# A nanobody against the helical face of Cdeb_01565

The surface this nanobody covers on Cdeb_01565, a UPF0342 protein from Caldibacillus debilis, is built from helices. Glutamines run across it among leucines, methionines and phenylalanines, with a few charged residues, so hydrogen-bonding groups lie right beside nonpolar ones.

Target sequence: MPEDMYEVASQLGKAIRESEEFAALKEKYDELLKDDIARKIFDDFRVLQMRLQEKQMMGQPVSDAELMDAQKLALQVQQNEKILSLIEAEQRMGTVMNEINEIFMKPLAELYKILE

Starting nanobody: QVQLVESGGGLVQAGGSLRLSCAASERTFSIYSMGWFRQAPGKEREFVAAIVWSSGSTDYADSVKGRFTISRDNNKNTISLQMNSLKPEDTAVYYCAALQKGGLGLFGYYKLHWGQGTQVTVSS

Folding the sequences together gives this model.
């Protein structure tokens, strides 16, 4: 019997939840939630980051004021050890997710190279 | 990956002038802004001046307005800070910084990349 793609995907989700990268991310996030000052800085940073990303996707210009705000928040983030630790864990998890994406996208990537 | 190299720091008498320069050693197409920050002994790093890369718009900390001027040199990967009417309270290590996008997707963020810093000392 062929493997059910959705069942395999569910098993992958379980493996991700059990990974060292996910455990580290959860630990850093839980530590951040205990620090009201760090949490506020991170929340403001995340909201602005998401707004800028949305504007870029929609082809809308980012204002000069928004870029100046991004500089201010980036400085505050980079001076906070808990936020930096969380961002580092996010980047490690992001690397794993990108590698997984490359693995499961490979059949489609190979198909389109054949059509070239 | 930007590398930033500052120059122009030194010792100067109060009321004097200095010009700092910062060159991006590798070309990058993702710089959103560049600027100057400073850190005095025992204090947190603070904003001094910035220039938005796409528009050329500038901004300054209140403490340096009218005395400092940020500009882009004729080479587009270089910025300068002209510091006039220097005061002892301007004494600090001055850092060049570039704002770039780091990461991707949900884990993307804007990040300041720093130079190594150049010392500016203003004697009374």
């Amino acid at each position: 019997m062929p493997e059910d793609m959705y069942e395999v995907a569910s098993q992958l989700g379980k493996a991700i939840r059990e990974s060292e990268e996910f455990a580290a991310l959860k630990e850093k996030y839980d530590e951040l939630l205990k620090d009201d000052i760090a949490r506020k800085i991170f929340d403001d940073f995340r909201v602005l980051q998401m707004r800028l990303q949305e504007k870029q996707m929609m082809g809308q210009p980012v204002s000069d004021a928004e870029l100046m705000d991004a500089q201010k928040l980036a400085l505050q983030v980079q001076q906070n050890e808990k936020i930096l630790s969380l961002i580092e864990a996010e980047q490690r998890m992001g690397t794993v997710m990108n590698e997984i994406n490359e693995i499961f996208m490979k059949p489609l990537a190979e198909l389109y190279k054949i059509l070239e | 990956q930007v590398q930033l190299v500052e120059s122009g720091g030194g010792l100067v008498q109060a009321g004097g002038s200095l010009r700092l320069s910062c060159a991006a050693s590798e070309r990058t197409f993702s710089i959103y802004s560049m600027g100057w920050f400073r850190q005095a002994p025992g204090k947190e790093r603070e904003f001094v001046a910035a220039i938005v890369w796409s528009s050329g718009s500038t901004d300054y900390a209140d403490s340096v307005k009218g005395r400092f001027t940020i500009s882009r040199d004729n080479n587009k990967n270089t910025i300068s800070l002209q510091m006039n009417s220097l005061k002892p309270e301007d004494t600090a290590v001055y850092y060049c910084a570039a704002l770039q996008k780091g990461g991707l997707g949900l884990f993307g963020y804007y990040k300041l990349h720093w130079g190594q810093g150049t010392q500016v000392t203003v004697s009374s």

All structures and binding effects here are computed, not measured. Numbering is sequential along each chain and follows no antibody scheme. Each step mutates the parent sequence, meaning the best design so far.

## CDR1 and the neighboring CDR2

The first step is Y32G/S55G. In the starting nanobody, Y32 of CDR1 rests against target L67, and S55 of CDR2 hydrogen-bonds to target D64. Predicted binding is stronger, and both mutations enter the parent sequence. The glycines only graze those partners, but CDR3 gains backbone hydrogen bonds to target Q53 and Q56, and its L104 settles against target Q56. Removing side chains may let the nanobody seat differently, though neither mutation can be credited alone.

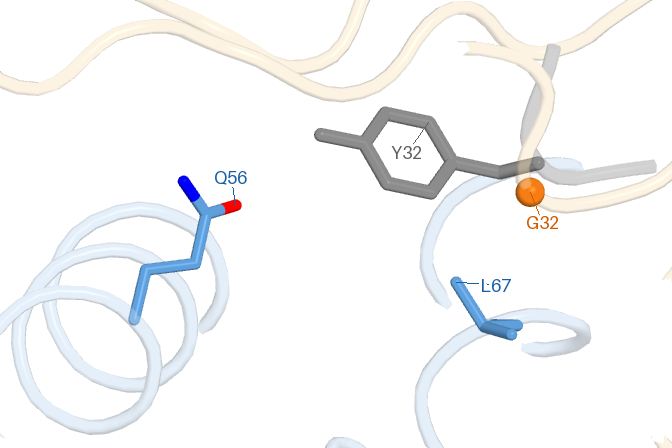
Y32G near target Q56 and L67, with the old side chain in gray, the new residue in orange and target residues in blue. These views use one predicted model apiece and draw its polar contacts as dashes; only those that persist from model to model count as bonds in the text.

Next is G35H, at a CDR1 glycine that just reaches target Q71. This variant is far less likely to bind, by the model, and has no reliable placement on the target. There is probably too little room for a histidine ring.

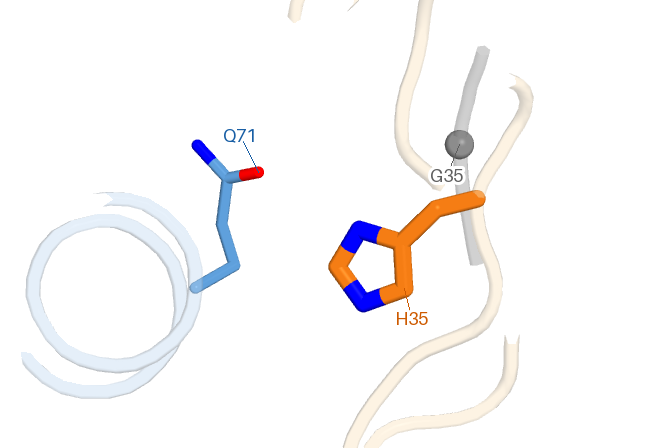
G35H beside target Q71.

## CDR3 and the target's glutamines

Y109F/Y110L changes adjacent CDR3 tyrosines. Y109 lies against target F45, R46, Q49, I87 and E90, hydrogen-bonding to the glutamate. Y110 touches target L52, Q56 and L67, with hydrogen bonds to target Q56 and, through its backbone, target Q49. Predicted binding is greatly reduced, and no trustworthy complex emerges. This step cannot separate the two effects.

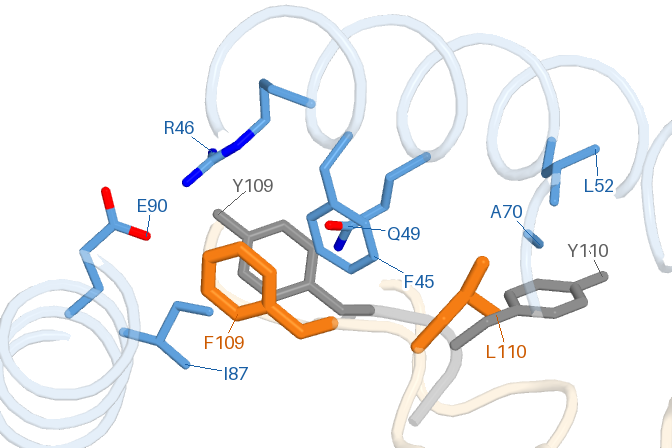
Y109F/Y110L among target F45, Q49, L52, I87 and E90.

K101N replaces a CDR3 lysine that only brushes target Q56 in the parent sequence. Predicted binding is weaker. The asparagine is equally peripheral, and binder G108 gains a backbone hydrogen bond to target Q49. However, binder G102 and Y110 lose their bonds to target Q56, and binder L99 leaves target L67, suggesting that the cost lies in a shifted loop.

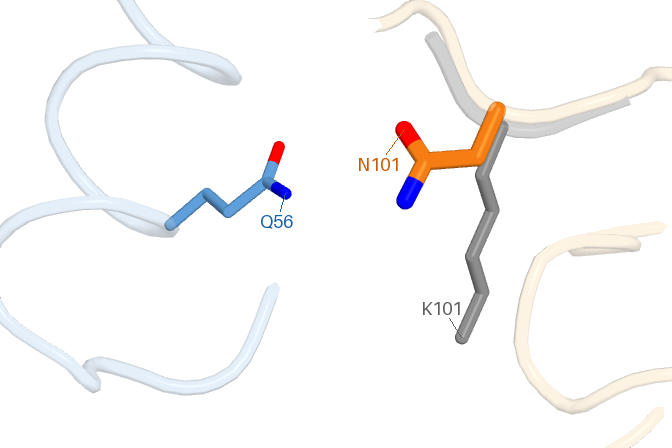
K101N beside target Q56.

Y110M changes only the tyrosine that spans target L52, Q56 and L67. It is computed to be strongly unfavorable. Methionine keeps the backbone bond to target Q49 but lies against target F45, Q49 and A70 instead. Binder L99, L106 and F107 also lose contacts, so the ring may help organize the surrounding loop.

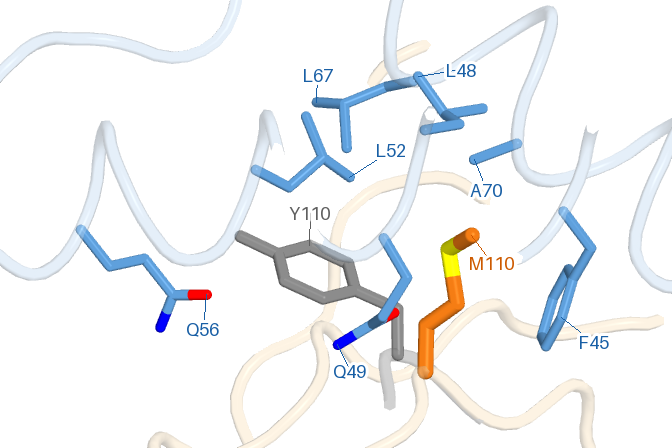
Y110M among target F45, Q49, L52, Q56, L67 and A70.

## Around the target's acidic D64 and E90

In S57D/G102A, the CDR2 serine touches and hydrogen-bonds to target D64, while the CDR3 glycine bonds through its backbone to target Q56. With the pair, predicted binding is reduced. The aspartate puts a negative charge beside target D64, the alanine makes no lasting contact, and binder G103, L104 and L106 lose contacts even as the CDR3 tyrosines gain some. Charge repulsion, a distorted loop or both could be responsible.

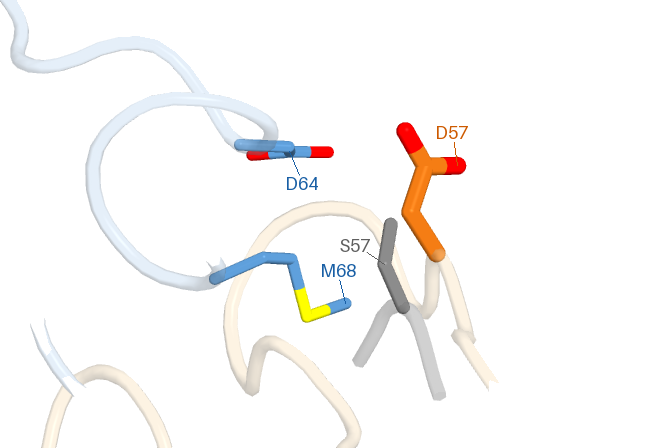
S57D near target D64 and M68.

Y109F on its own removes just the hydroxyl from the ring that sits by target F45 and I87 and bonds to target E90. Predicted binding is much weaker. Phenylalanine retains packing only with target Q49 and E90, and binder F107 and Y110 lose hydrogen bonds too. The bond from hydroxyl to carboxylate probably holds the ring in place, and its neighbors with it.

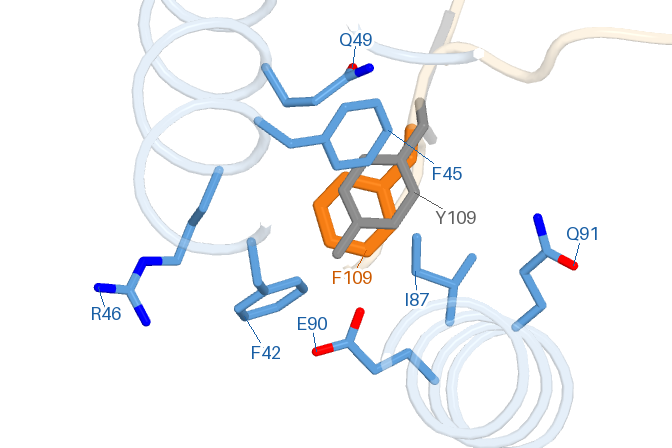
Y109F among target F45, R46, Q49, I87 and E90.

## The patch around target L67

L99Q alters a CDR3 leucine nestled against target L67, A70 and Q71. By the model, the variant is much less likely to bind, and its position on the target is uncertain. An amide is likely a poor substitute for hydrocarbon on this largely nonpolar patch.

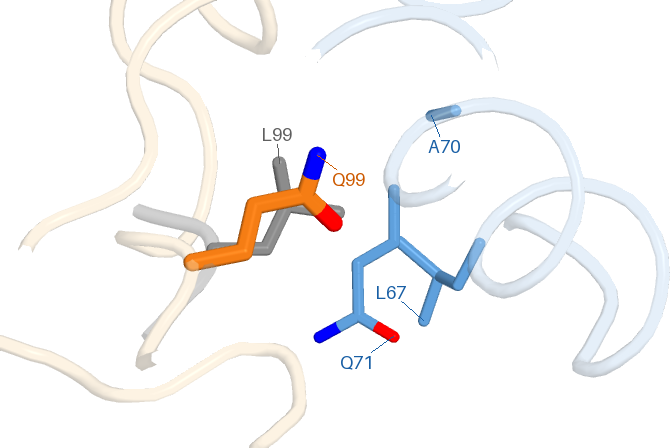
L99Q near target L67, A70 and Q71.

V52K replaces the CDR2 valine that contacts target D64, L67 and M68. Predicted binding is sharply reduced, with no dependable bound arrangement. Although lysine could in principle pair with the aspartate, it is probably too long and too polar for a site shared with leucine and methionine.

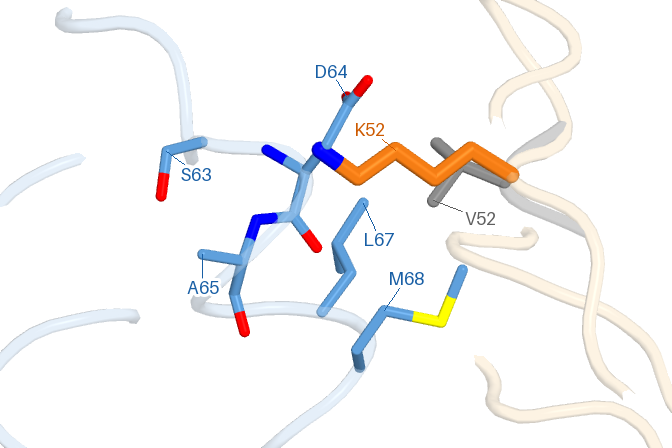
V52K, laid onto the earlier design's pose, near target D64, L67 and M68.

Y110T puts a short, branched residue where tyrosine reaches target L52, Q56 and L67. The mutation is computed to be highly unfavorable, and no convincing complex forms. Threonine presumably cannot bridge the surface that the ring covers.

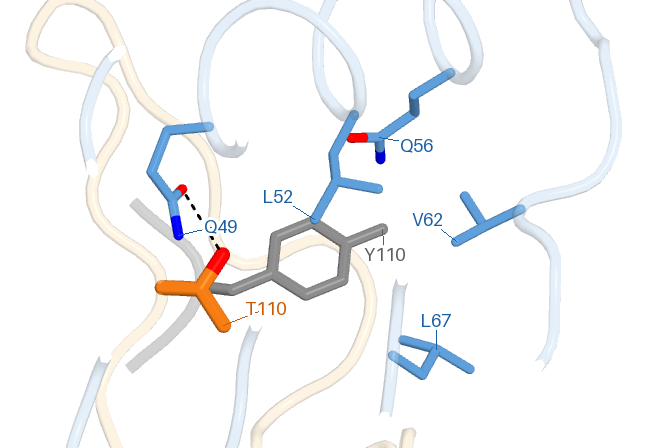
Y110T near target Q49, L52, Q56 and L67.

## The flanks of CDR3 and CDR2

K111L changes a CDR3 lysine that has no persistent partner on the target. Predicted binding is improved, and the leucine joins the parent sequence. It fits against target F45, Q78 and I87, and binder K101 now meets target Q56. Covering that mostly hydrophobic patch seems to outweigh contacts lost at binder R45, L99 and G102.

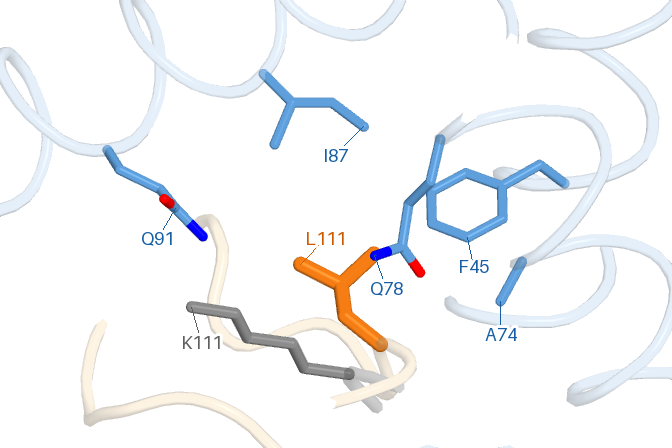
K111L among target F45, A74, Q78, I87 and Q91.

G56A adds a methyl group to a CDR2 glycine that skims target D64. Predicted binding is essentially unchanged, so the parent sequence stays. The alanine finds no stable partner, and gains and losses elsewhere appear to cancel.

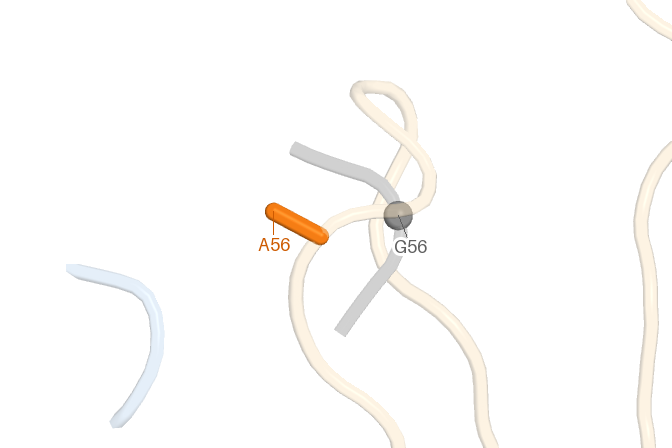
G56A, with no target residue close enough to be drawn.

S57R replaces the serine that hydrogen-bonds to target D64. It is computed to be about neutral and is not kept. Arginine forms a salt bridge with that aspartate, but binder F37, V52 and K101 lose packing while binder I31 and L104 gain some. The charge pair may be worth little more than the hydrogen bond it replaces.

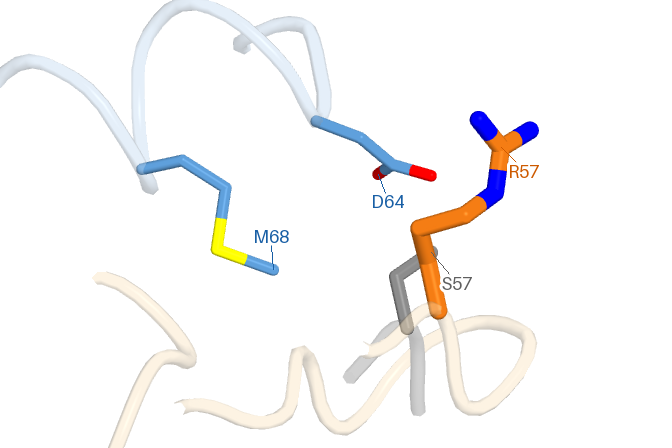
S57R near target D64 and M68.

## CDR3 near target Q56

K101L/L111A changes the lysine resting on target Q56 and the leucine covering target F45, Q78 and I87. The variant is about as likely to bind, by the model, and the parent sequence stands. Both new side chains make only glancing contact, while binder L99 regains target L67 and binder G103 and L104 engage target Q53. These gains may offset the lost leucine packing, but the two effects are not isolated.

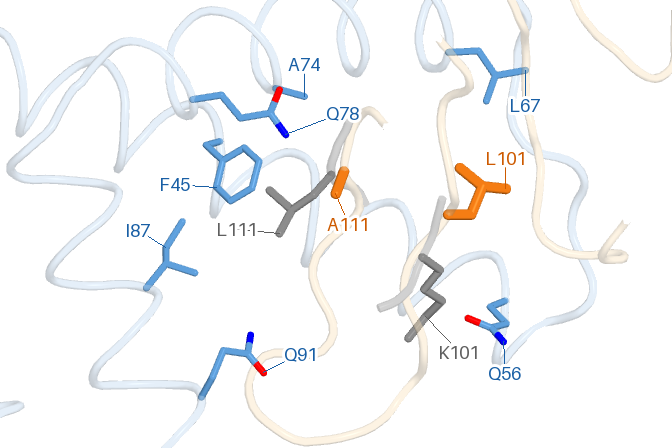
K101L/L111A with target F45, Q56, L67, Q78 and I87.

K101G removes the side chain that leans on target Q56. Predicted binding is about the same, and glycine is not adopted. It has no regular target contact, but binder L104 now touches target Q56 and binder L106 reaches target M97, which may compensate.

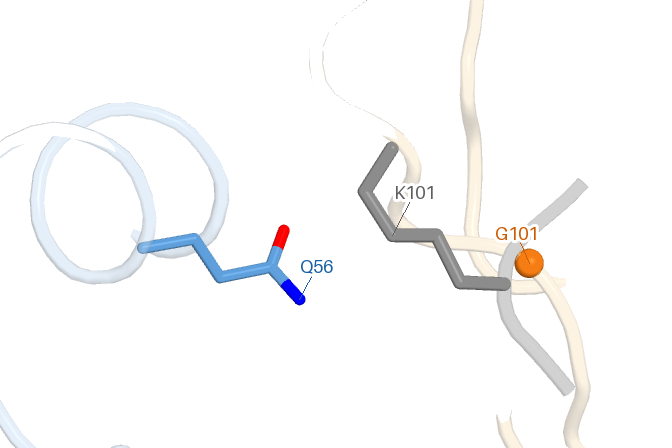
K101G beside target Q56.

Y110I revisits the tyrosine, which in this parent sequence contacts target L52 and bonds through its backbone to target Q49. Predicted binding is weaker. Isoleucine preserves both interactions, so the local contacts do not explain the result, although binder F37 and K101 lose packing elsewhere.

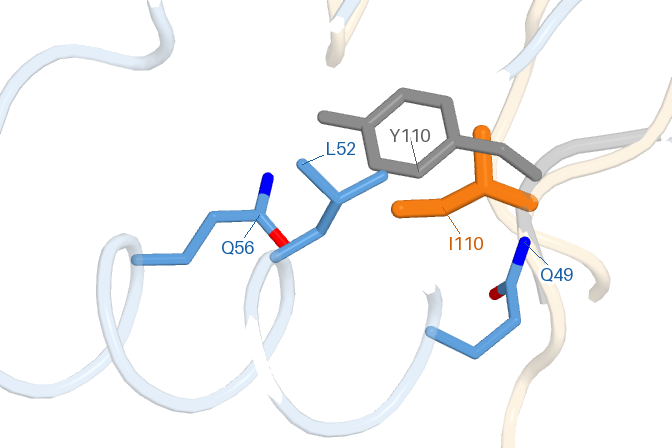
Y110I near target Q49, L52 and Q56.

K101S puts a small polar residue in place of the lysine lying against target Q56. It is computed to be favorable and is carried forward. Serine hardly reaches that glutamine, but binder L104 takes over the contact, binder G103 bonds through its backbone to target Q53, and binder L99 returns to target L67. A salt bridge from binder D59 to target K72 is lost. Serine may favor a better-seated loop, though K101L/L111A shows similar gains without benefit, so contacts are only a partial explanation.

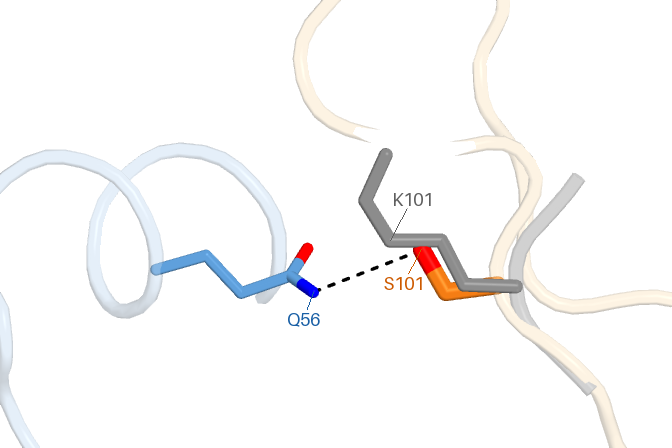
K101S beside target Q56.

## The base of CDR2

A50D changes an alanine tucked against target M68. Predicted binding is far weaker. The aspartate contacts and hydrogen-bonds to target Q71 instead, while binder V52, S57 and L111 each lose an interaction. The new bond probably cannot repay the cost of putting a charge next to the methionine.

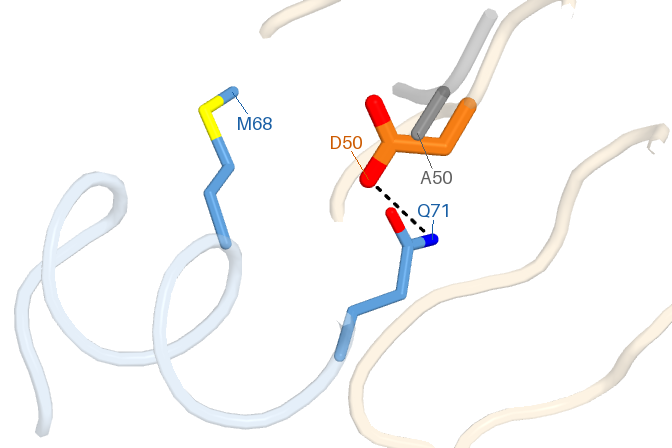
A50D near target M68 and Q71.

## The whole interface

The best design carries Y32G/S55G/K101S/K111L. Its predicted binding is much stronger than that of the starting nanobody, and its interface is modelled with confidence.

Final nanobody: QVQLVESGGGLVQAGGSLRLSCAASERTFSIGSMGWFRQAPGKEREFVAAIVWSGGSTDYADSVKGRFTISRDNNKNTISLQMNSLKPEDTAVYYCAALQSGGLGLFGYYLLHWGQGTQVTVSS

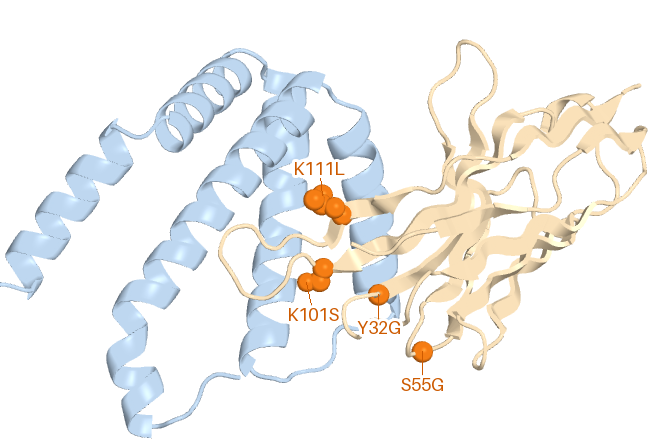
The final complex, with the target in pale blue, the binder in pale orange and side chains that differ from the start as orange spheres.

The predictions favor a binder whose CDR3 covers the target's nonpolar patches and offers backbone hydrogen bonds to target Q49, Q53, Q78 and Q91. They call for tyrosine at binder position 109, with its hydroxyl on target E90, tyrosine at 110 against target L52 and L67, and leucine at 99. Leucine is preferred to lysine at binder 111, although alanine is tolerated alongside K101L. Serine does best at binder 101, where small size or polarity alone is not enough.

Outside CDR3, the predictions favor compact nonpolar residues at binder 50 and 52 against target M68, serine or arginine at binder 57 facing target D64, and the glycine pair at binder 32 and 55. They argue against a bulky residue at binder 35, charges at 50 or 52, a polar residue at 99, replacing either CDR3 tyrosine and, less certainly, an acidic side chain beside target D64.